# Nanobody changes against a thiamine-binding protein from Chloroflexota

Target sequence: MDPNRTVNIGIQVLPLTEEALPIIERAIATLQANAQLNSDLTVEVGPLETTIEGPFEAAFDAAKAAHLACIEAGADHVVTFIKIADGAGGSMTIEEKTARYRE

Starting nanobody, numbered sequentially along the chain: QVQLQESGGGLVQAGSSLRLACAATGSTSSLDVMGWYRQAPGKQRGMVAIIKKNGNANYADSVKGRFTISRDNAKNTVYLQMNSLKPEDTATYYCHAMSVERYGRYYIGDSYWGQGTQVTVSS

Structure prediction before any mutation:
């Protein structure tokens, strides 16, 4: 399996602290920094979560960095949700995976 | 911390040129990426051009061939040369800088924004 296959990662950080917004902003800036310094990564900030597209190892490292940025920013506790869309030929949509079960 | 000061905006006729400048002061040794974003009324802020410390630049498709970004690392200043201006280029232009700190295999970053400078292109 190619460790550099392109995947899609959805990430949402949830700092459990009184002033969560600045900590979330630091996580987003961290994701954007990893994408700007690595041309193989694309980062799209959405209303509910941020999407990272790129080679598996680099995309996962960027997601890890966002979680750690919350800790570095002083979060008492942080819960991070990571979803990985992956497959033998790279990323595969949920619709493609579930097509056999449609009515 | 980092402060960004833009200059060079204004009102010009279509086909004219403008040069924007943005000087960074403060803790500027770690500014790995600098650039320009723009926002027209009722639209989202979008990337115009970015440049890395090593000089590598990226442009939005709508400005390729007309705009040139450059950077003077000694002065911590980024420039945007805007040629062949069109009314569609009318917007508030914001300077952006990103500081980056490396932790092993990954980077932790911060963003800084200028106050914006208006560019208006009349037909």
């Amino acid at each position: 399996m190619d460790p550099n296959r392109t995947v899609n990662i959805g990430i949402q950080v949830l700092p459990l602290t009184e002033e969560a917004l600045p900590i979330i902003e630091r996580a987003i800036a961290t994701l954007q920094a990893n994408a700007q310094l690595n041309s193989d990564l694309t980062v799209e900030v959405g209303p509910l979560e941020t999407t990272i597209e790129g080679p598996f190892e680099a995309a996962f490292d960027a997601a890890k960095a966002a979680h750690l940025a919350c800790i570095e920013a002083g979060a008492d506790h942080v819960v991070t949700f990571i979803k990985i869309a992956d497959g033998a030929g790279g990323s595969m949509t949920i619709e493609e995976k579930t097509a056999r079960y449609r009515e | 911390q980092v402060q960004l000061q833009e200059s060079g905006g204004g009102l010009v006729q279509a086909g004219s040129s403008l040069r924007l400048a943005c000087a960074a002061t403060g803790s500027t040794s770690s500014l790995d990426v600098m650039g320009w974003y723009r926002q027209a009324p009722g639209k989202q802020r979008g990337m115009v051009a970015i440049i890395k410390k090593n000089g590598n630049a990226n442009y939005a498709d709508s400005v390729k061939g007309r705009f040139t970004i450059s950077r003077d690392n000694a002065k911590n200043t980024v420039y945007l040369q805007m040629n062949s201006l069109k009314p569609e280029d009318t917007a508030t232009y914001y300077c952006h800088a990103m500081s980056v700190e490396r932790y092993g295999r990954y980077y932790i970053g911060d963003s800084y924004w200028g106050q914006g400078t208006q560019v208006t292109v009349s037909s």

Every structure and binding effect described here was predicted by computation, not measured.

## Step 1: D110L

The binder's D110, in CDR3, formed a salt bridge with target R26. With leucine there, predicted binding was poorer. The variant could not be placed reliably on the target, plausibly because leucine offered no charge to pair with the arginine. D110 stayed.

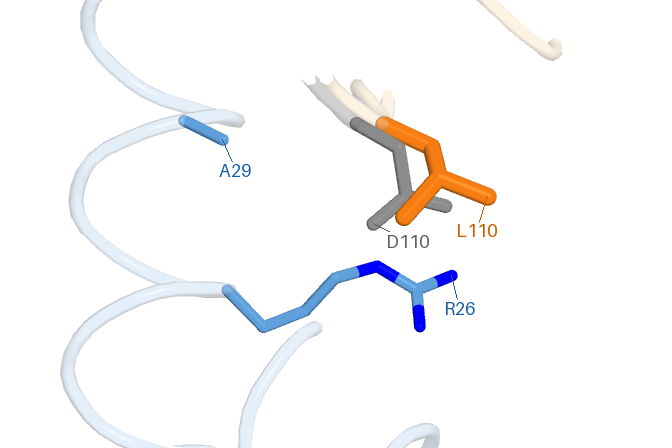
D110L near target R26 and A29, with the old side chain gray, the new one orange and target residues blue. Dashes in these pictures mark polar contacts in a single prediction; the discussion ignores those that don't recur across predictions.

## Step 2: G109A

The backbone of CDR3 residue G109 hydrogen-bonded to target R26 and T30. Alanine was predicted to benefit binding, and G109A entered the baseline. Only the T30 bond remained, but binder Y106 gained contact with target K64, and binder I108 with target L68. The methyl group may have restrained the loop in a better-fitting shape.

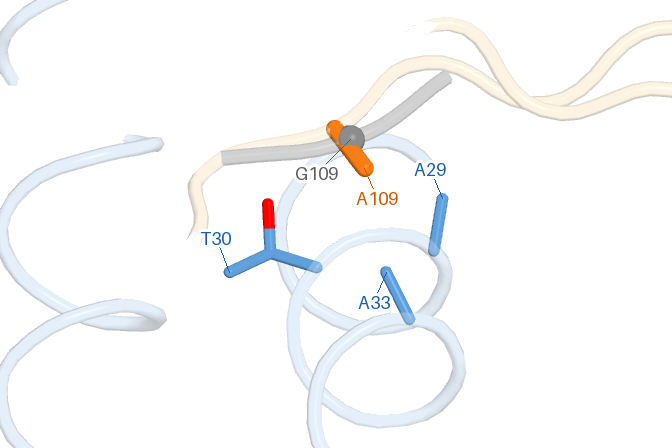
G109A beside target A29, T30 and A33.

## Step 3: R105K

In CDR3, R105 formed salt bridges with target E57 and D61. Taken on its own, R105K appeared to disfavor modelled binding and was dropped. Lysine only grazed D61. Although the charge was preserved, arginine's longer reach and broad guanidinium group probably suited the acidic pair better.

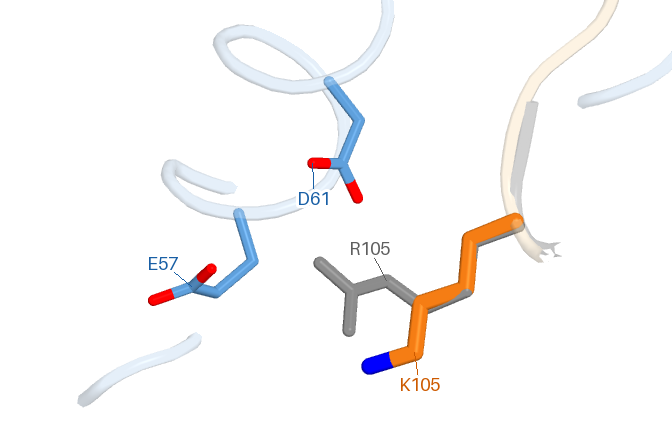
R105K with target E57 and D61.

## Step 4: M98V

CDR3 residue M98 lay against Q32 and A33 of a target helix. With valine, the complex was expected to be less stable. The shorter, branched side chain just brushed A33, and the lost contact may have contributed. Methionine was retained.

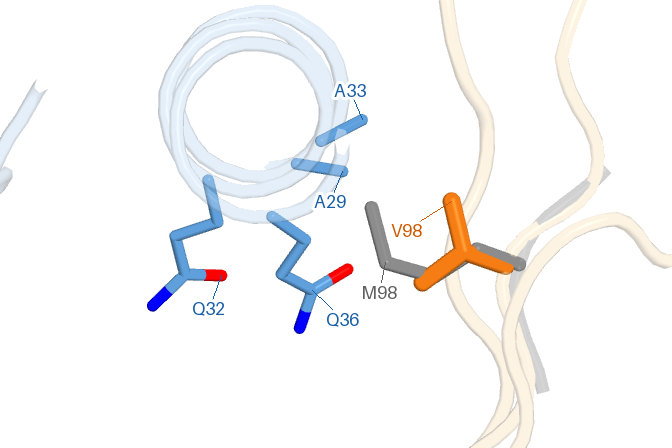
M98V facing target A29, Q32, A33 and Q36.

## Step 5: R105L and A109F

Binder R105 paired with target E57 and D61, while the A109 backbone bonded to target T30. With both replaced, predicted binding was far poorer, and neither change was kept. No dependable binding arrangement emerged. Lost charge, crowding by the ring or both could have been responsible.

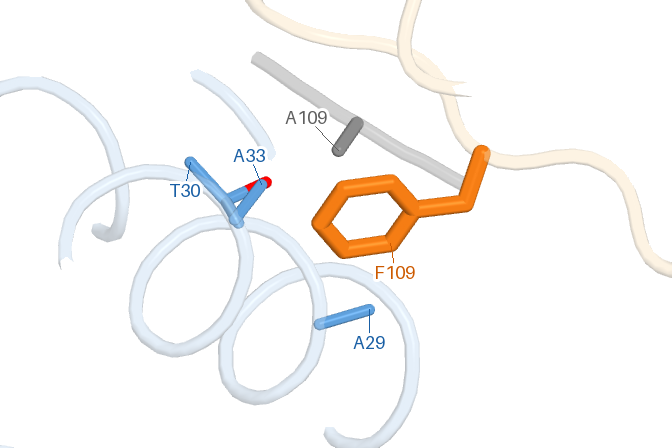
A109F beside target A29, T30 and A33.

## Step 6: Y106L

Y106, in CDR3, spread across target D61, K64, A65 and L68. Relative to the baseline, leucine was predicted to be neutral and was not adopted. It touched only D61 and K64, and binder Y107 lost its side contact with target N34. Binder R105 approached the like-charged target K64, while binder E101 left the like-charged target E72. A smaller hydrophobic group seemed adequate here.

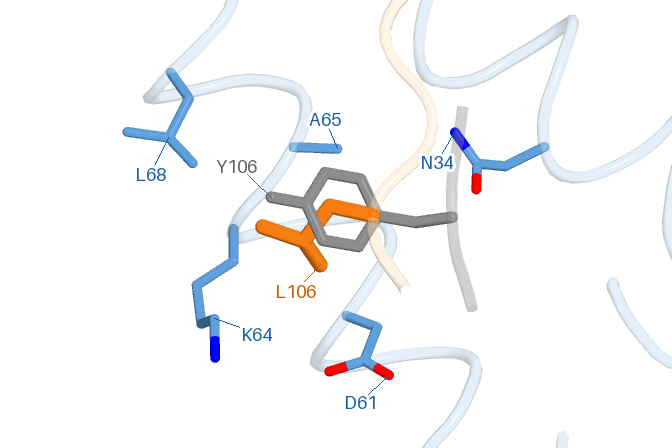
Y106L among target N34, D61, K64, A65 and L68.

## Step 7: M98G

The binder's M98 still rested on target Q32 and A33. By itself, glycine appeared to disfavor computed binding strongly and was discarded. The modelled placement became unreliable. Removing the side chain probably left a gap and loosened the base of CDR3.

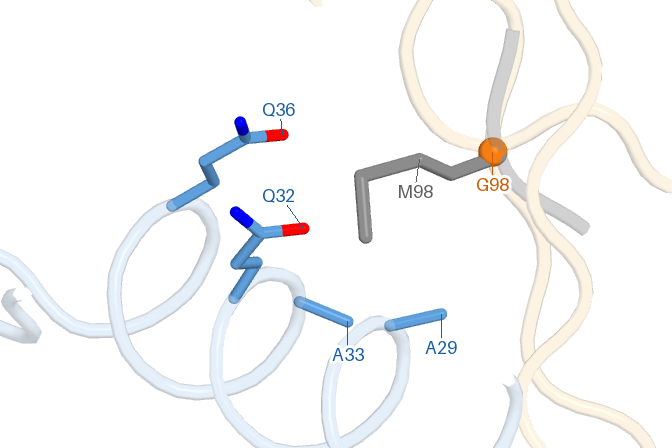
M98G laid onto the earlier design's pose, with target A29, Q32, A33 and Q36.

## Step 8: M98T

Threonine next replaced the methionine lying on target Q32 and A33. The complex was expected to be about as stable as before, so M98 remained. T98 made only slight contact with target A33 and Q36. The contacts did not explain why it fared better than the similarly sized valine.

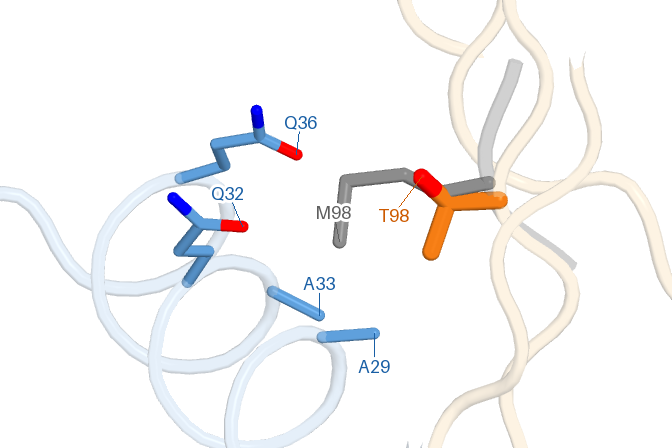
M98T facing target A29, Q32, A33 and Q36.

## Step 9: I108L and D110S

In CDR3, I108 nestled against target L68 and A69, and D110 paired with target R26. With these changes, predicted binding was much poorer, and the baseline stood. The variant had no trustworthy position on the target. Serine removed the charge, echoing step 1, but leucine's different branching may also have mattered.

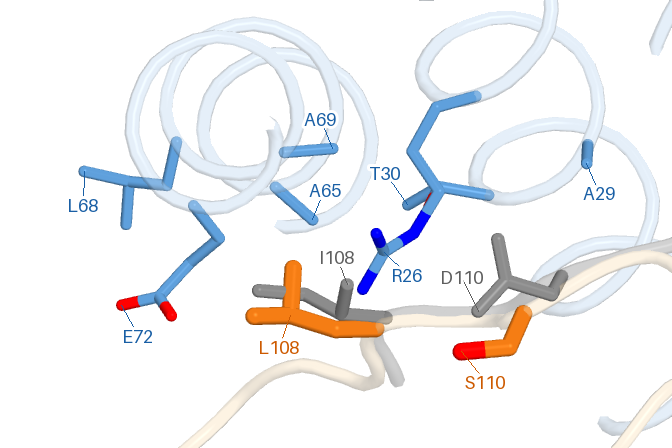
I108L and D110S with target R26, A29, T30, A65, L68, A69 and E72.

## Step 10: I108Y

This step changed only the isoleucine against target L68 and A69. Tyrosine was predicted to be highly detrimental to binding and was rejected. The complex could not be modelled with confidence. A long aromatic side chain probably did not fit where the compact isoleucine had sat.

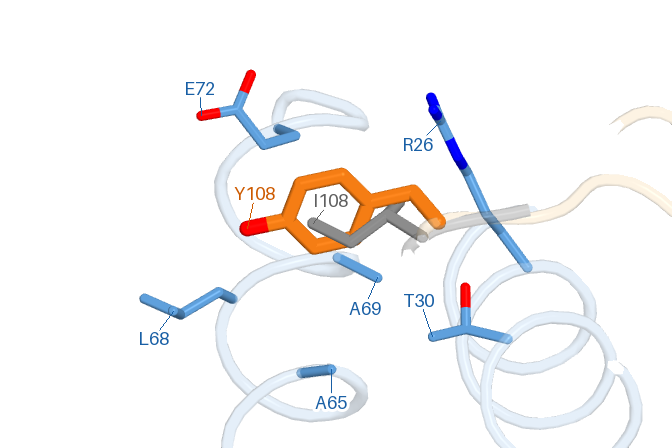
I108Y among target R26, T30, A65, L68, A69 and E72.

## Step 11: M98F

Phenylalanine replaced binder M98, which contacted target Q32 and A33. On its own, the change appeared to favor modelled binding strongly, and it joined the baseline. F98 kept those contacts and extended to target A29 and Q36. The small alanines likely left room for a flat hydrophobic ring to lie along the helix.

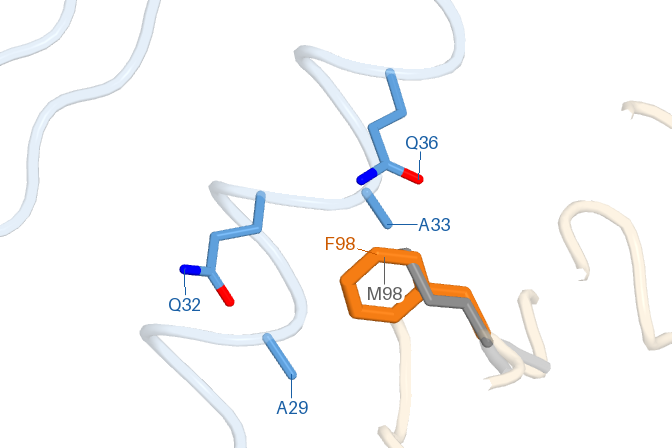
M98F facing target A29, Q32, A33 and Q36.

## Step 12: F98L and R105N

Binder F98 covered target A29, Q32, A33 and Q36, and R105 bridged target E57 and D61. With both changes, the complex was expected to be less stable, so the pair was dropped. L98 no longer reached Q36, although binder V33 gained contact there, and N105 only skimmed D61. Reduced coverage and lost salt bridges were both plausible causes.

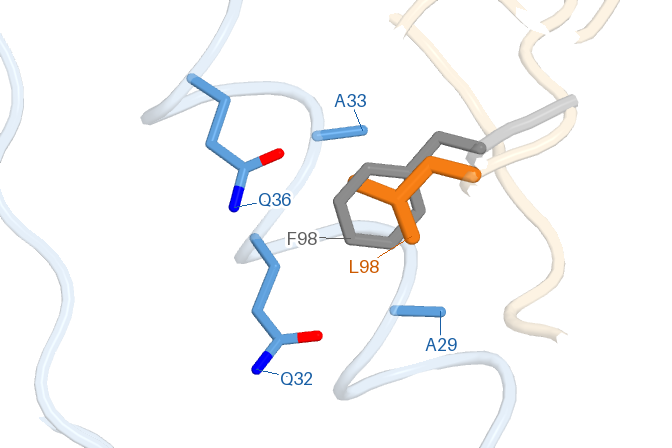
F98L facing target A29, Q32, A33 and Q36.

## Step 13: Y106F

The binder's Y106 ring lay over target D61, K64, A65 and L68. With phenylalanine, predicted binding was comparable, and tyrosine stayed. F106 touched the same residues, suggesting that the hydroxyl contributed little.

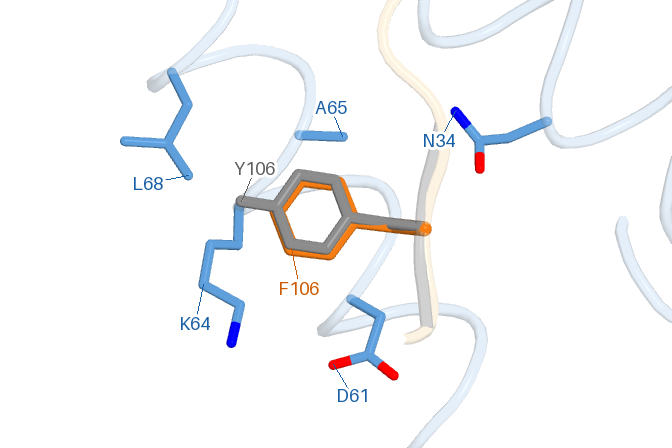
Y106F among target N34, D61, K64, A65 and L68.

## Step 14: Y103R

CDR3 residue Y103 made only glancing contact with target E72. Arginine was predicted to be neutral for binding and was not carried forward. It did form a salt bridge with E72, but the cost of shedding water and ordering a flexible side chain may have offset that gain.

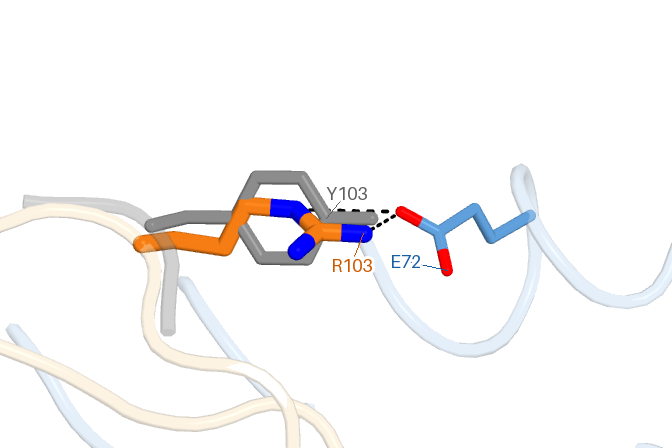
Y103R with target E72.

## Step 15: F98Q

The F98 ring spanned target A29, Q32, A33 and Q36. Taken alone, glutamine appeared to disfavor computed binding heavily, and F98 was retained. Q98 merely brushed A29 and A33. Binder A109 gained contact with target A29, but binder V33 lost target L37, and binder Y37 and I50 both lost target Q36. The ring had probably helped seat these neighbors too.

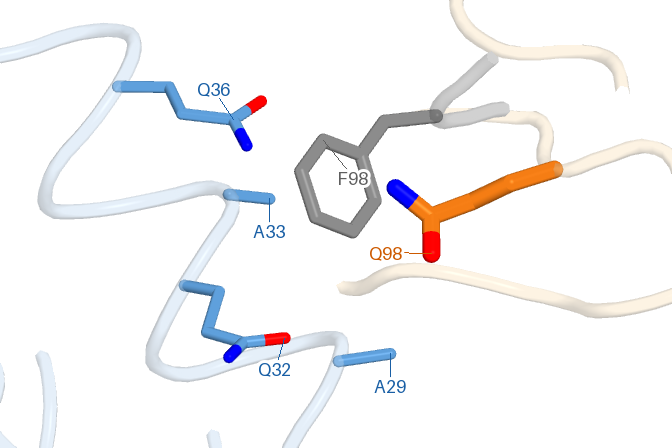
F98Q facing target A29, Q32, A33 and Q36.

## Step 16: I50M and I108K

I50, in CDR2, touched target Q36, and I108 touched target L68 and A69. With both replaced, the complex was expected to be far less stable, and both isoleucines stayed. No credible placement was found. Putting a charge against a hydrophobic patch was a likely problem, although I50M was never tested separately.

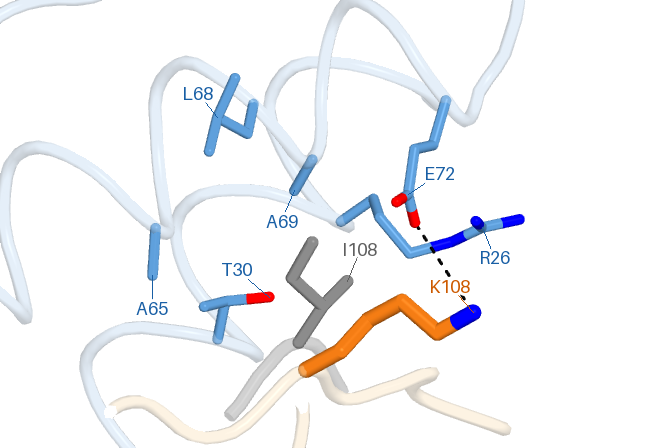
I108K among target R26, T30, A65, L68, A69 and E72.

## Step 17: D32E and V100A

D32, in CDR1, only grazed target L37, while V100, in CDR3, rested against it. With these changes, predicted binding was better, and both entered the baseline. E32 now lay against L37, and A100 hardly reached it. Binder V33 gained contact with target Q36, and the A109 backbone regained its bond to target R26. The longer glutamate may have used space freed by alanine, but neither change could be credited alone.

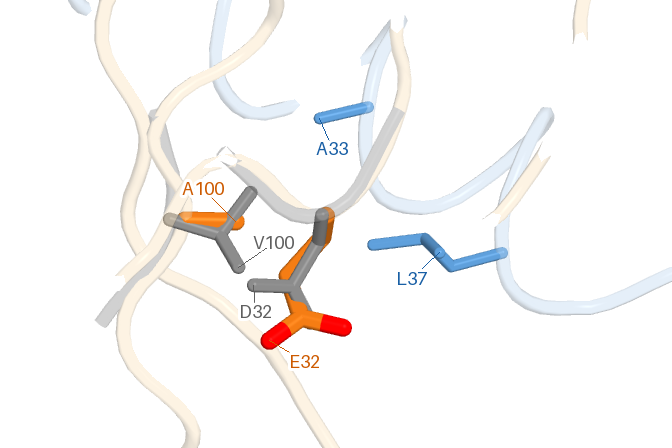
D32E and V100A around target A33 and L37.

## Step 18: V33W and A109G

CDR1 residue V33 contacted target Q36 and L37, and the A109 backbone bonded to target R26 and T30. The pair was predicted to be very detrimental to binding and was discarded. G109 kept both bonds, but W33 touched only Q36. Binder Y37 and K52 lost their hydrogen bonds to Q36, and I50 lost contact with it. Tryptophan probably displaced them, though step 2 suggested that restoring glycine also carried a cost.

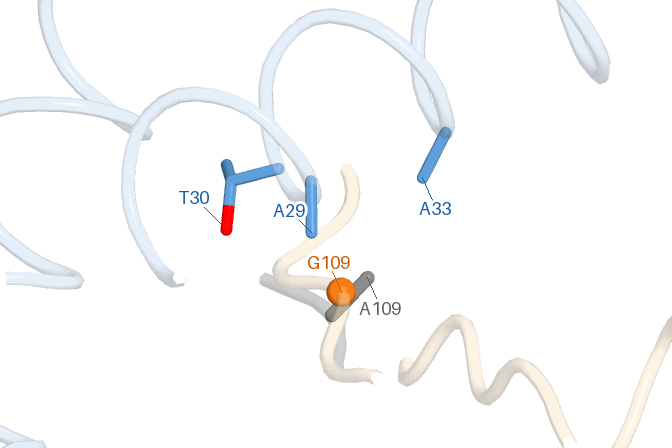
A109G beside target A29, T30 and A33.

## Step 19: Y106N

Binder Y106 still covered target D61, K64, A65 and L68. In isolation, asparagine appeared to disfavor modelled binding strongly and was not kept. N106 touched target N34 and D61 instead. Binder Y103 gained contact with target L68, while A109 lost its backbone bond to target R26. Since leucine and phenylalanine were tolerated, the loss of hydrophobic character was the likely cause.

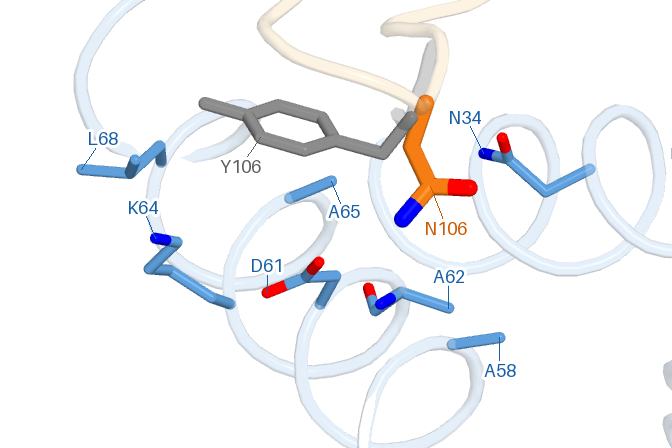
Y106N among target N34, A58, D61, A62, K64, A65 and L68.

## What the predictions favored

The best design was the baseline from step 17, carrying D32E, M98F, V100A and G109A. It was predicted to bind far better than the starting nanobody, with a confidently modelled interface.

Final sequence: QVQLQESGGGLVQAGSSLRLACAATGSTSSLEVMGWYRQAPGKQRGMVAIIKKNGNANYADSVKGRFTISRDNAKNTVYLQMNSLKPEDTATYYCHAFSAERYGRYYIADSYWGQGTQVTVSS

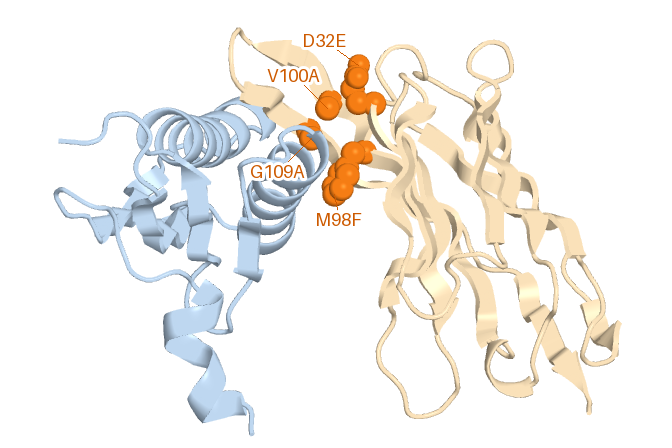
The final complex, with the target pale blue, the binder pale orange and side chains that differ from the start as orange spheres.

CDR3 carried most of the interface with the target's helices. The predictions favored phenylalanine at binder position 98, a sizeable hydrophobic side chain at 106, isoleucine at 108 and alanine at 109. They also favored R105 opposite target E57 and D61, and D110 opposite target R26. Backbone hydrogen bonds ran from binder Y107 to target N34, and from A109 to target R26 and T30. Around target Q36 and L37, binder E32, V33, I50, K52 and framework Y37 completed the site, with E32 favored alongside A100.

The predictions argued against trading F98 for glutamine or Y106 for asparagine, placing tyrosine at 108, or disrupting the salt bridges at 105 and 110, even with lysine at 105. Large rings at 33 and 109 and a charge at 108 also looked unfavorable, although each was tried only together with another change.